A leucine on a strand near the target's N-terminus lies at the centre of this site, where a binder loop and a binder helix both reach it. The target is a (2Fe-2S)-binding protein from Chitinophagia, possibly a single domain of it, and the binder is a 63-residue minibinder. Nothing here has been tested in a laboratory, so every structure and every change in binding is a model's prediction.

Target sequence: MSQLNWKLVTQFPLTLEWPENNLLELEVDGQKFTLGKWKEGYYAFASKCPHASGRMAQGYINPLGQVVCPLHRYSFDMKNGRNTSGEGYFLKTYPLELRDGALFIGFKPFSLF

Starting binder: QSMSRAELERRLRDVLQSMEAMRSGRYTIRINGVPNGEKESEANYRYLERRARELRRRLRAMQ

Predicted starting complex, target first:
């Protein structure tokens, strides 16, 4: 089973100062990522778009629940990072867990191959 | 669902590692580039202390 290093993001995800686009850029333990809120779910993914490094937190979540990069409007599935607009890129995602209402993010430990 | 002993031990290790990193200044949380304030950082540390106590209690109950 994969091992992850779980780090606290926030005790109270609902009370973060969520902007209207429901996307926040966070840094936890030196790792930057985008935190998204859509319906009753939370999602974590790369801070920058894989195509041209647009800041994902400056984009939006469309009605299908896909995150859209602000630069070229490429869209991605927030669960698995698949490029839903068809350009063949991949958006890195991070697993999240709610533990007694607090939000944790999973980072892969360093590995030598 | 109940966690295995191994999963409880891993979660406890993660909590203790985060607490140590916070105390030593190696671990910060930033939201939109703004670091957490002193009160929020203290609250996060106390939360992790409570989590550690709870995880230890659960591990003892499995003995």
């Amino acid at each position: 089973m994969s091992q992850l290093n779980w780090k606290l993001v926030t005790q109270f995800p609902l009370t973060l100062e969520w902007p209207e686009n429901n996307l926040l850029e966070l840094e936890v333990d030196g790792q930057k990522f985008t935190l998204g809120k859509w319906k009753e779910g939370y999602y974590a993914f790369a801070s920058k778009c894989p195509h041209a490094s647009g800041r994902m937190a400056q984009g939006y979540i469309n009605p299908l629940g896909q995150v859209v990069c602000p630069l070229h409007r490429y869209s991605f599935d927030m669960k698995n990072g698949r490029n839903t607009s068809g350009e063949g890129y991949f958006l890195k995602t991070y697993p999240l867990e709610l533990r007694d209402g607090a939000l944790f993010i999973g980072f892969k430990p360093f590995s030598l191959f | 669902q109940s966690m295995s002993r191994a999963e409880l031990e891993r979660r406890l290790r993660d909590v203790l590692q985060s607490m140590e990193a916070m105390r030593s200044g190696r671990y910060t949380i930033r939201i939109n580039g703004v670091p957490n304030g002193e009160k929020e950082s203290e609250a996060n540390y106390r939360y992790l202390e409570r989590r550690a106590r709870e995880l230890r209690r659960r591990l003892r109950a499995m003995q």

That leucine is the target's L8. At the start, the binder's first helix lies by target W6 and R99, its residues 28 to 32 pair with the backbone of target E25 to D29, and its second helix faces target L8, Q11 and F104. Mutations always refer to the binder, and the starting design is the first running best.

Trial 1 combines R11->I, D14->T, Y27->H and R30->M. R11 forms a salt bridge with target E97, D14 rests on target W6, Y27 lies against target K7, V28 and D29, and R30 runs along target E27. With these mutations, predicted binding suffers greatly. The model finds no reliable placement for the variant, so there are no new contacts to read, and the loss cannot be assigned to any one change.

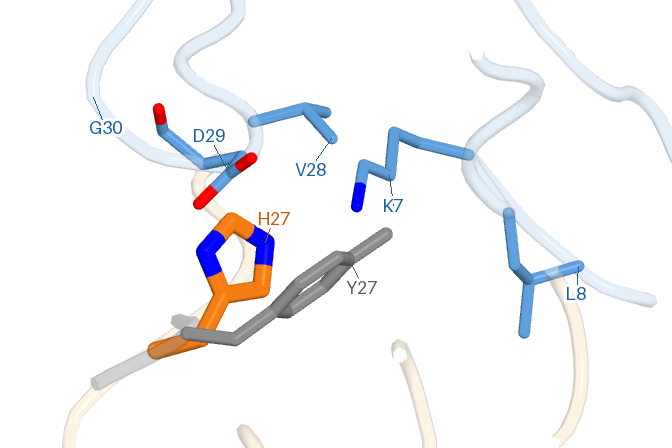
Y27->H near target K7, L8, V28 and D29, with the variant laid onto the earlier pose, the old side chain gray, the new one orange and the target's residues blue. In every panel, a dashed line is a polar contact in that particular model; only those that persist from model to model count as bonds in the text.

Trial 2 makes D14->N alone, at the aspartate touching target W6. Carrying it, the design is probably a weaker binder than the running best. Its pose is uncertain. Asparagine keeps the size of aspartate but drops the charge, which suggests that the charge matters.

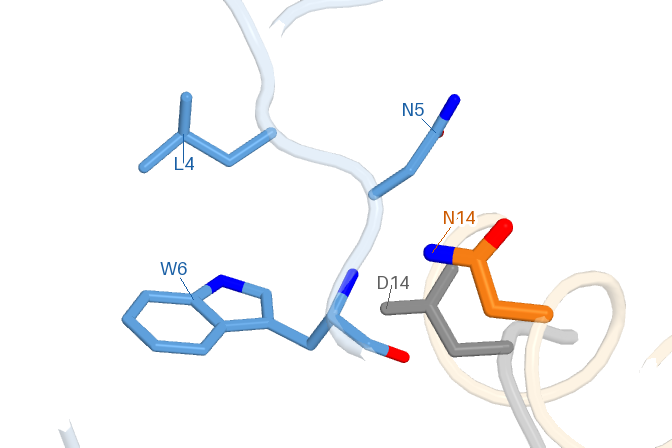
D14->N beside target L4, N5 and W6.

Trial 3 is R30->Y. The arginine shares backbone hydrogen bonds with target E27 and also lies against that residue. The variant looks, in the prediction, like a far worse binder than the running best, and it has no dependable pose. Tyrosine could make the same backbone bonds, so the likely loss is a flexible, positive side chain beside an acidic one.

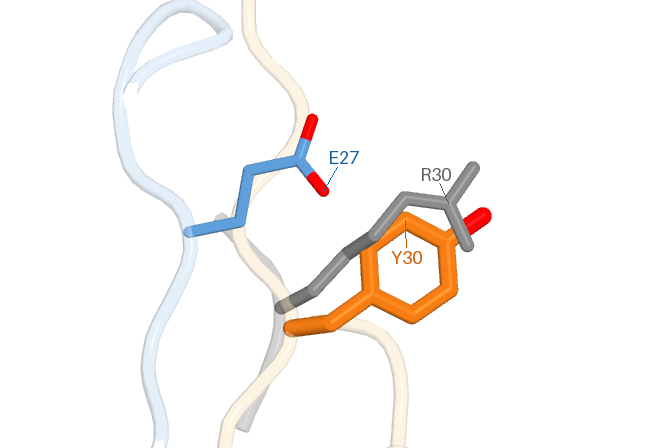
R30->Y beside target E27, with the variant laid onto the earlier pose.

Trial 4 is Y47->A. This second-helix tyrosine touches target L8, Q11, A102 and F104 and hydrogen bonds to the backbone of target R99. Here the computed binding suffers badly, and no clear pose remains. A methyl group presumably leaves bare the largely nonpolar patch that the ring covers.

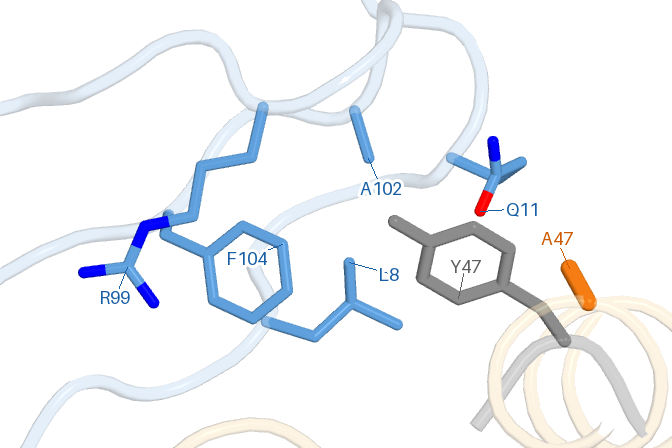
Y47->A among target L8, Q11, R99, A102 and F104.

Trial 5 brings R11->Y, I29->V, R30->N and E54->Q. R11 and R30 meet target E97 and E27, I29 touches target V28, and E54 sits near the like charge of target D100. Carrying these, the design is expected to bind more weakly than the running best. The pose is unresolved. Any relief of repulsion at position 54 may be outweighed by the loss of the arginines, but the effects cannot be separated.

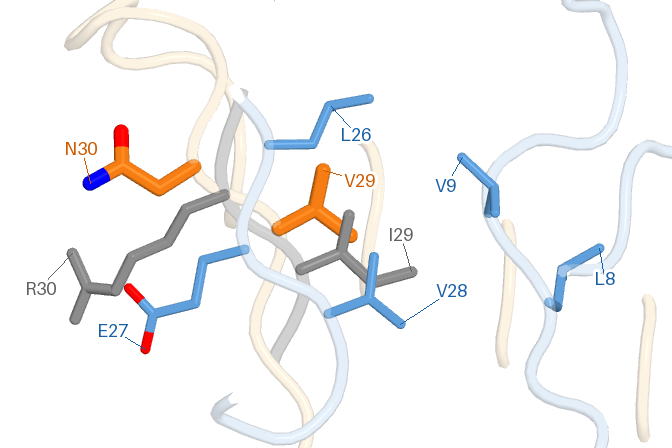
R30->N and I29->V near target L8, V9, L26, E27 and V28.

Trial 6 is Y47->W, replacing the ring that spans target L8, Q11, A102 and F104. The variant looks like a better binder in the model, and it becomes the running best. Tryptophan keeps target Q11, A102 and F104 but gives up the L8 contact and the bond to the R99 backbone. Binder N44 also moves its hydrogen bond onto the backbone of target Q11. The contacts alone do not explain the gain, though the broader ring may cover the patch more snugly.

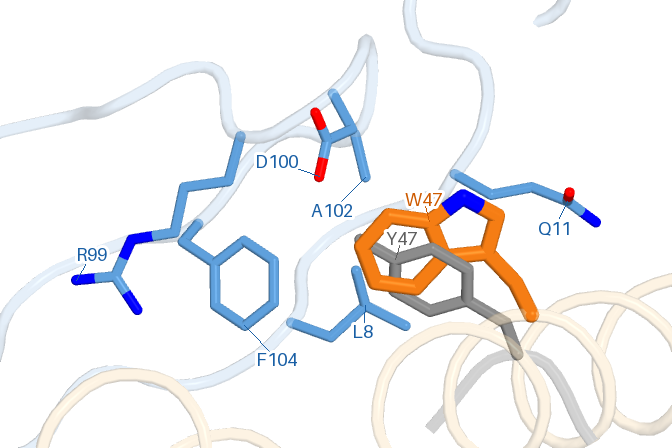
Y47->W among target L8, Q11, R99, D100, A102 and F104.

Trial 7 applies D14->N, I29->L, A43->E and W47->Y. In the running best, D14 both touches target W6 and forms a salt bridge with target R99. I29 only brushes target V28 and its neighbours, A43 grazes target Q11, and W47 covers target A102 and F104. Predicted binding suffers heavily, with no settled pose. Asparagine at 14 and tyrosine at 47 have each fared worse in single comparisons, so both plausibly contribute.

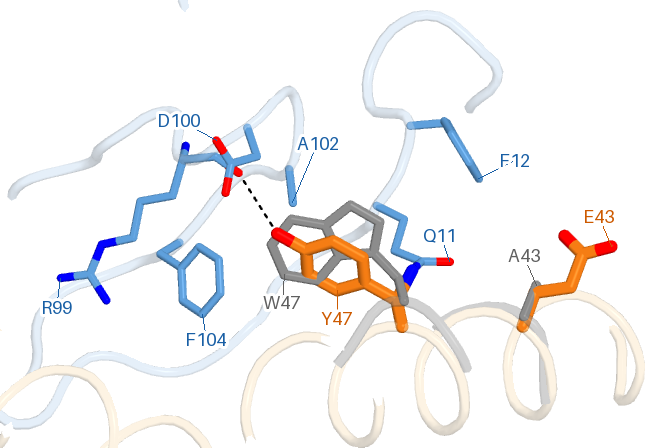
W47->Y and A43->E near target Q11, F12, R99, D100, A102 and F104.

Trial 8 is N44->L. The asparagine touches target L8 and hydrogen bonds to the backbone of target Q11. With leucine, the design is probably a weaker binder than the running best. The new side chain fits against target L8, T10 and Q11 but cannot hydrogen bond. The extra packing apparently does not pay for the lost polar contact.

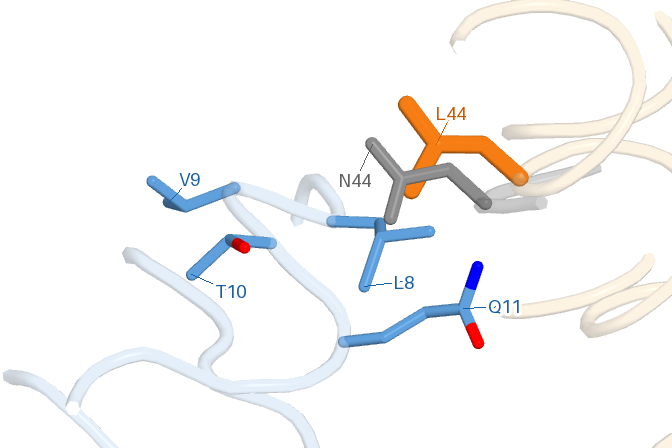
N44->L beside target L8, V9, T10 and Q11.

Trial 9 combines R11->Q, N32->S, A43->V and L48->Q. R11 lies against target R99 despite their like charges, N32 bonds to the backbone of target E25, A43 skims target Q11, and L48 touches target L8. The variant is predicted to be a much worse binder than the running best, and the model cannot place it firmly. A shorter side chain at 32 or a polar one at 48 could be responsible, but neither is isolated.

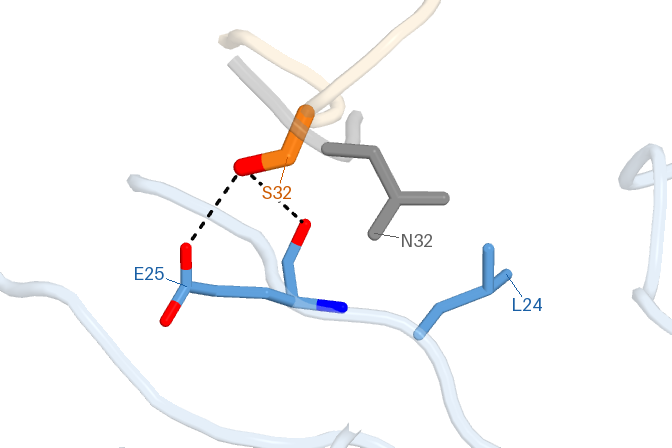
N32->S beside target L24 and E25.

Trial 10 is W47->Q, at the ring resting on target Q11, A102 and F104. Computed binding suffers severely, and no trustworthy pose emerges. Glutamine has more reach than alanine, yet both fall far behind, so this patch seems to call for a broad aromatic face.

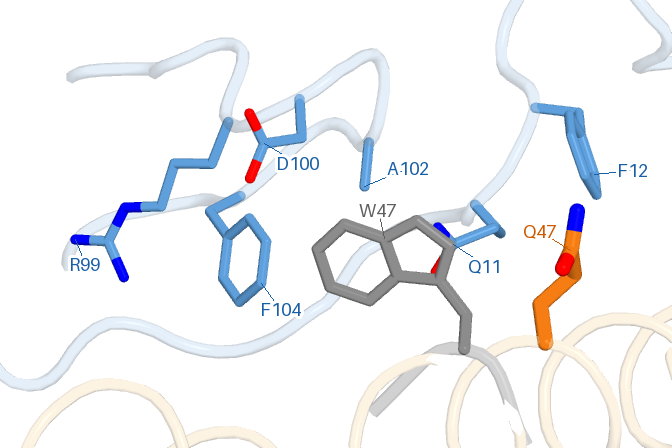
W47->Q near target Q11, F12, R99, D100, A102 and F104.

Trial 11 is D14->I, at the aspartate that meets target W6 and R99. Carrying it, the design is probably a far weaker binder than the running best. Its placement is again uncertain. A hydrophobic group might seem a natural neighbour for tryptophan, but isoleucine, like asparagine, cannot form the salt bridge, and that shared lack is the likeliest explanation.

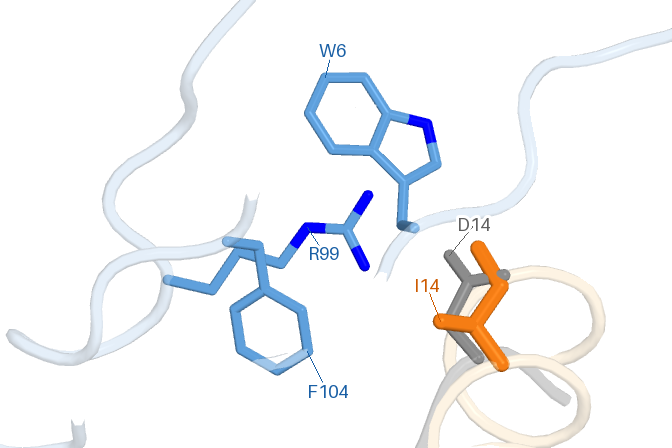
D14->I near target W6, R99 and F104, with the variant laid onto the earlier pose.

Trial 12 makes R26->I, I29->K, A43->V and N44->H. R26, I29 and A43 make only glancing contact, around target D29, V28 and Q11 respectively, while N44 bonds to the Q11 backbone. In the model this looks like a far worse binder than the running best, with no convincing pose. Placing a charge near nonpolar residues at 29 and disturbing the hydrogen bond at 44 are both possible causes.

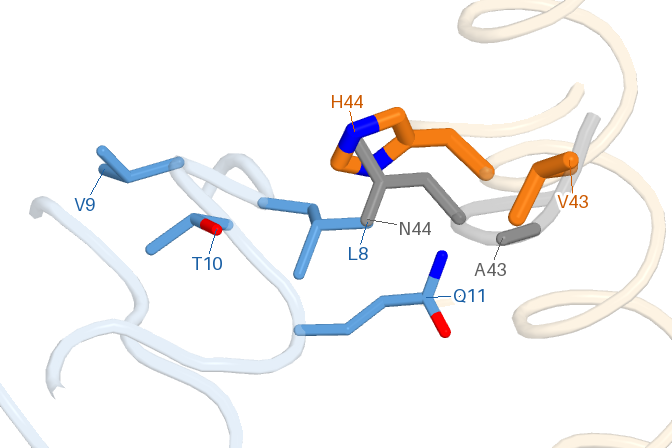
N44->H and A43->V near target L8, V9, T10 and Q11.

Trial 13 combines S2->P, S18->I, K39->A and E42->R. S18, on the first helix, hydrogen bonds to the backbone of target L8, and the other three have no lasting contact with the target. Predicted binding improves greatly, and all four mutations pass into the running best. I18 nestles against target K7, L8 and F104. Elsewhere, binder Y27 and I29 settle onto target K7 and V28, and binder N44 returns to the side chain of target Q11. Added nonpolar packing at 18 is an attractive explanation, but it is not tested alone, and the other mutations may help through the binder's fold or charge.

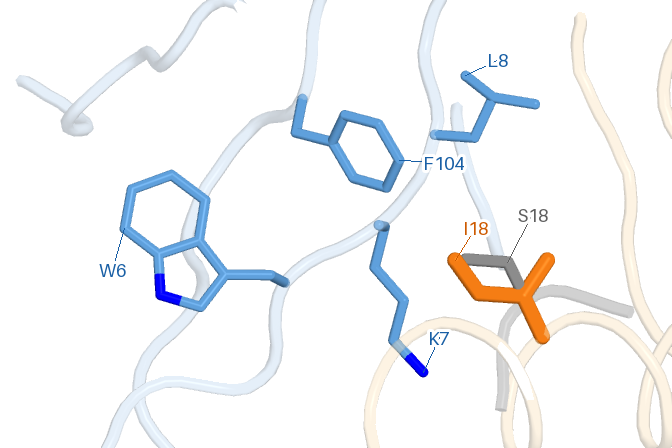
S18->I beside target W6, K7, L8 and F104.

Trial 14 introduces R11->A, Y27->K, I29->H and R30->N. R11 touches target R99, Y27 lies over target K7, V28 and D29, I29 meets target V28, and R30 follows target E27. With this set, the design is probably a much weaker binder than the running best. No pose is well supported. Three of the changes fall in or beside the pairing strand and may together unsettle it.

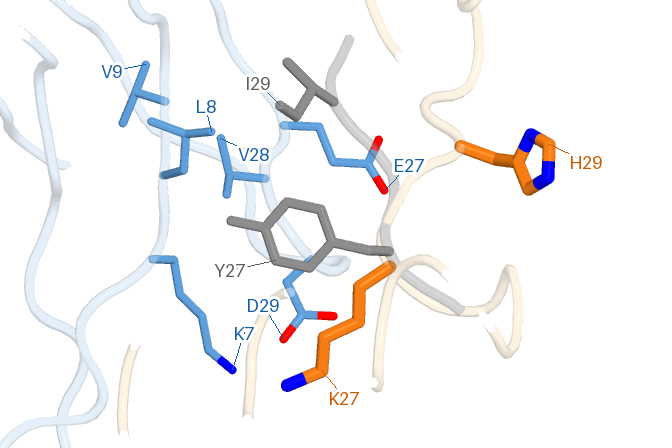
Y27->K and I29->H near target K7, L8, V9, E27, V28 and D29, with the variant laid onto the earlier pose.

Trial 15 applies D14->I, I29->Y, R30->W and N44->T, at residues that meet target W6 and R99, V28, E27, and L8 and Q11, in that order. The variant looks like a far worse binder by computation, and its pose is undetermined. This agrees with the single mutations at 14, 30 and 44, although no share of the loss can be assigned.

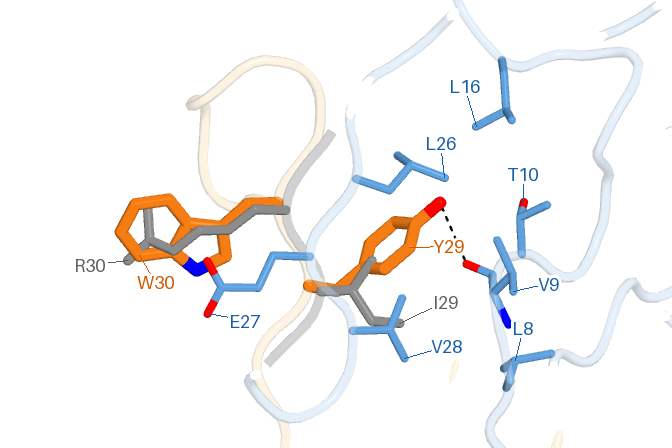
R30->W and I29->Y near target L8, V9, T10, L16, L26, E27 and V28.

Trial 16 is Y27->F. The tyrosine rests on target K7, V28 and D29 and hydrogen bonds to the backbone of target L8. Modelled binding suffers. Phenylalanine keeps the ring's packing but loses the hydrogen bond, and binder L48 slips away from target L8. Since only a hydroxyl is removed, that group probably helps anchor the loop.

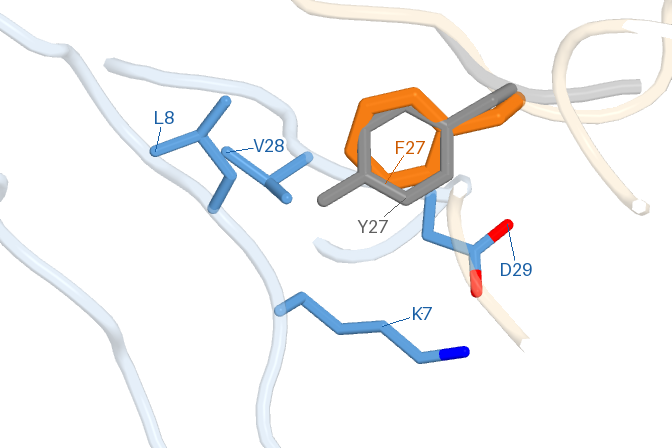
Y27->F beside target K7, L8, V28 and D29.

The best design overall is that of trial 13, carrying S2->P, S18->I, K39->A, E42->R and Y47->W. It is predicted to bind far better than the starting design, and its interface is modelled with confidence.

Final binder: QPMSRAELERRLRDVLQIMEAMRSGRYTIRINGVPNGEAESRANYRWLERRARELRRRLRAMQ

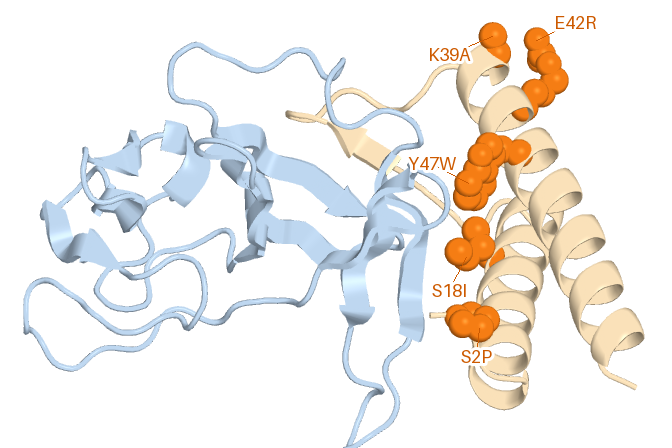
The whole final complex, with the target pale blue, the binder pale orange and the side chains that differ from the start as orange spheres.

For this target, the predictions favor nonpolar packing around its L8 and F104, held in place by specific polar contacts. Binder position 47 wants a large aromatic side chain over target A102 and F104, with tryptophan ahead of tyrosine. Isoleucine at 18 appears to extend that packing, though the evidence comes from a group of mutations. Around this core, the predictions favor aspartate at 14 facing target R99, tyrosine at 27 with its hydroxyl on the target L8 backbone, asparagine at 44 bonding to target Q11, and arginine at 30 in the strand that pairs along target E27. They argue against alanine or glutamine at 47, neutral residues at 14, an aromatic ring at 30, and giving up the hydrogen bond at 27 or 44 for a purely hydrophobic side chain.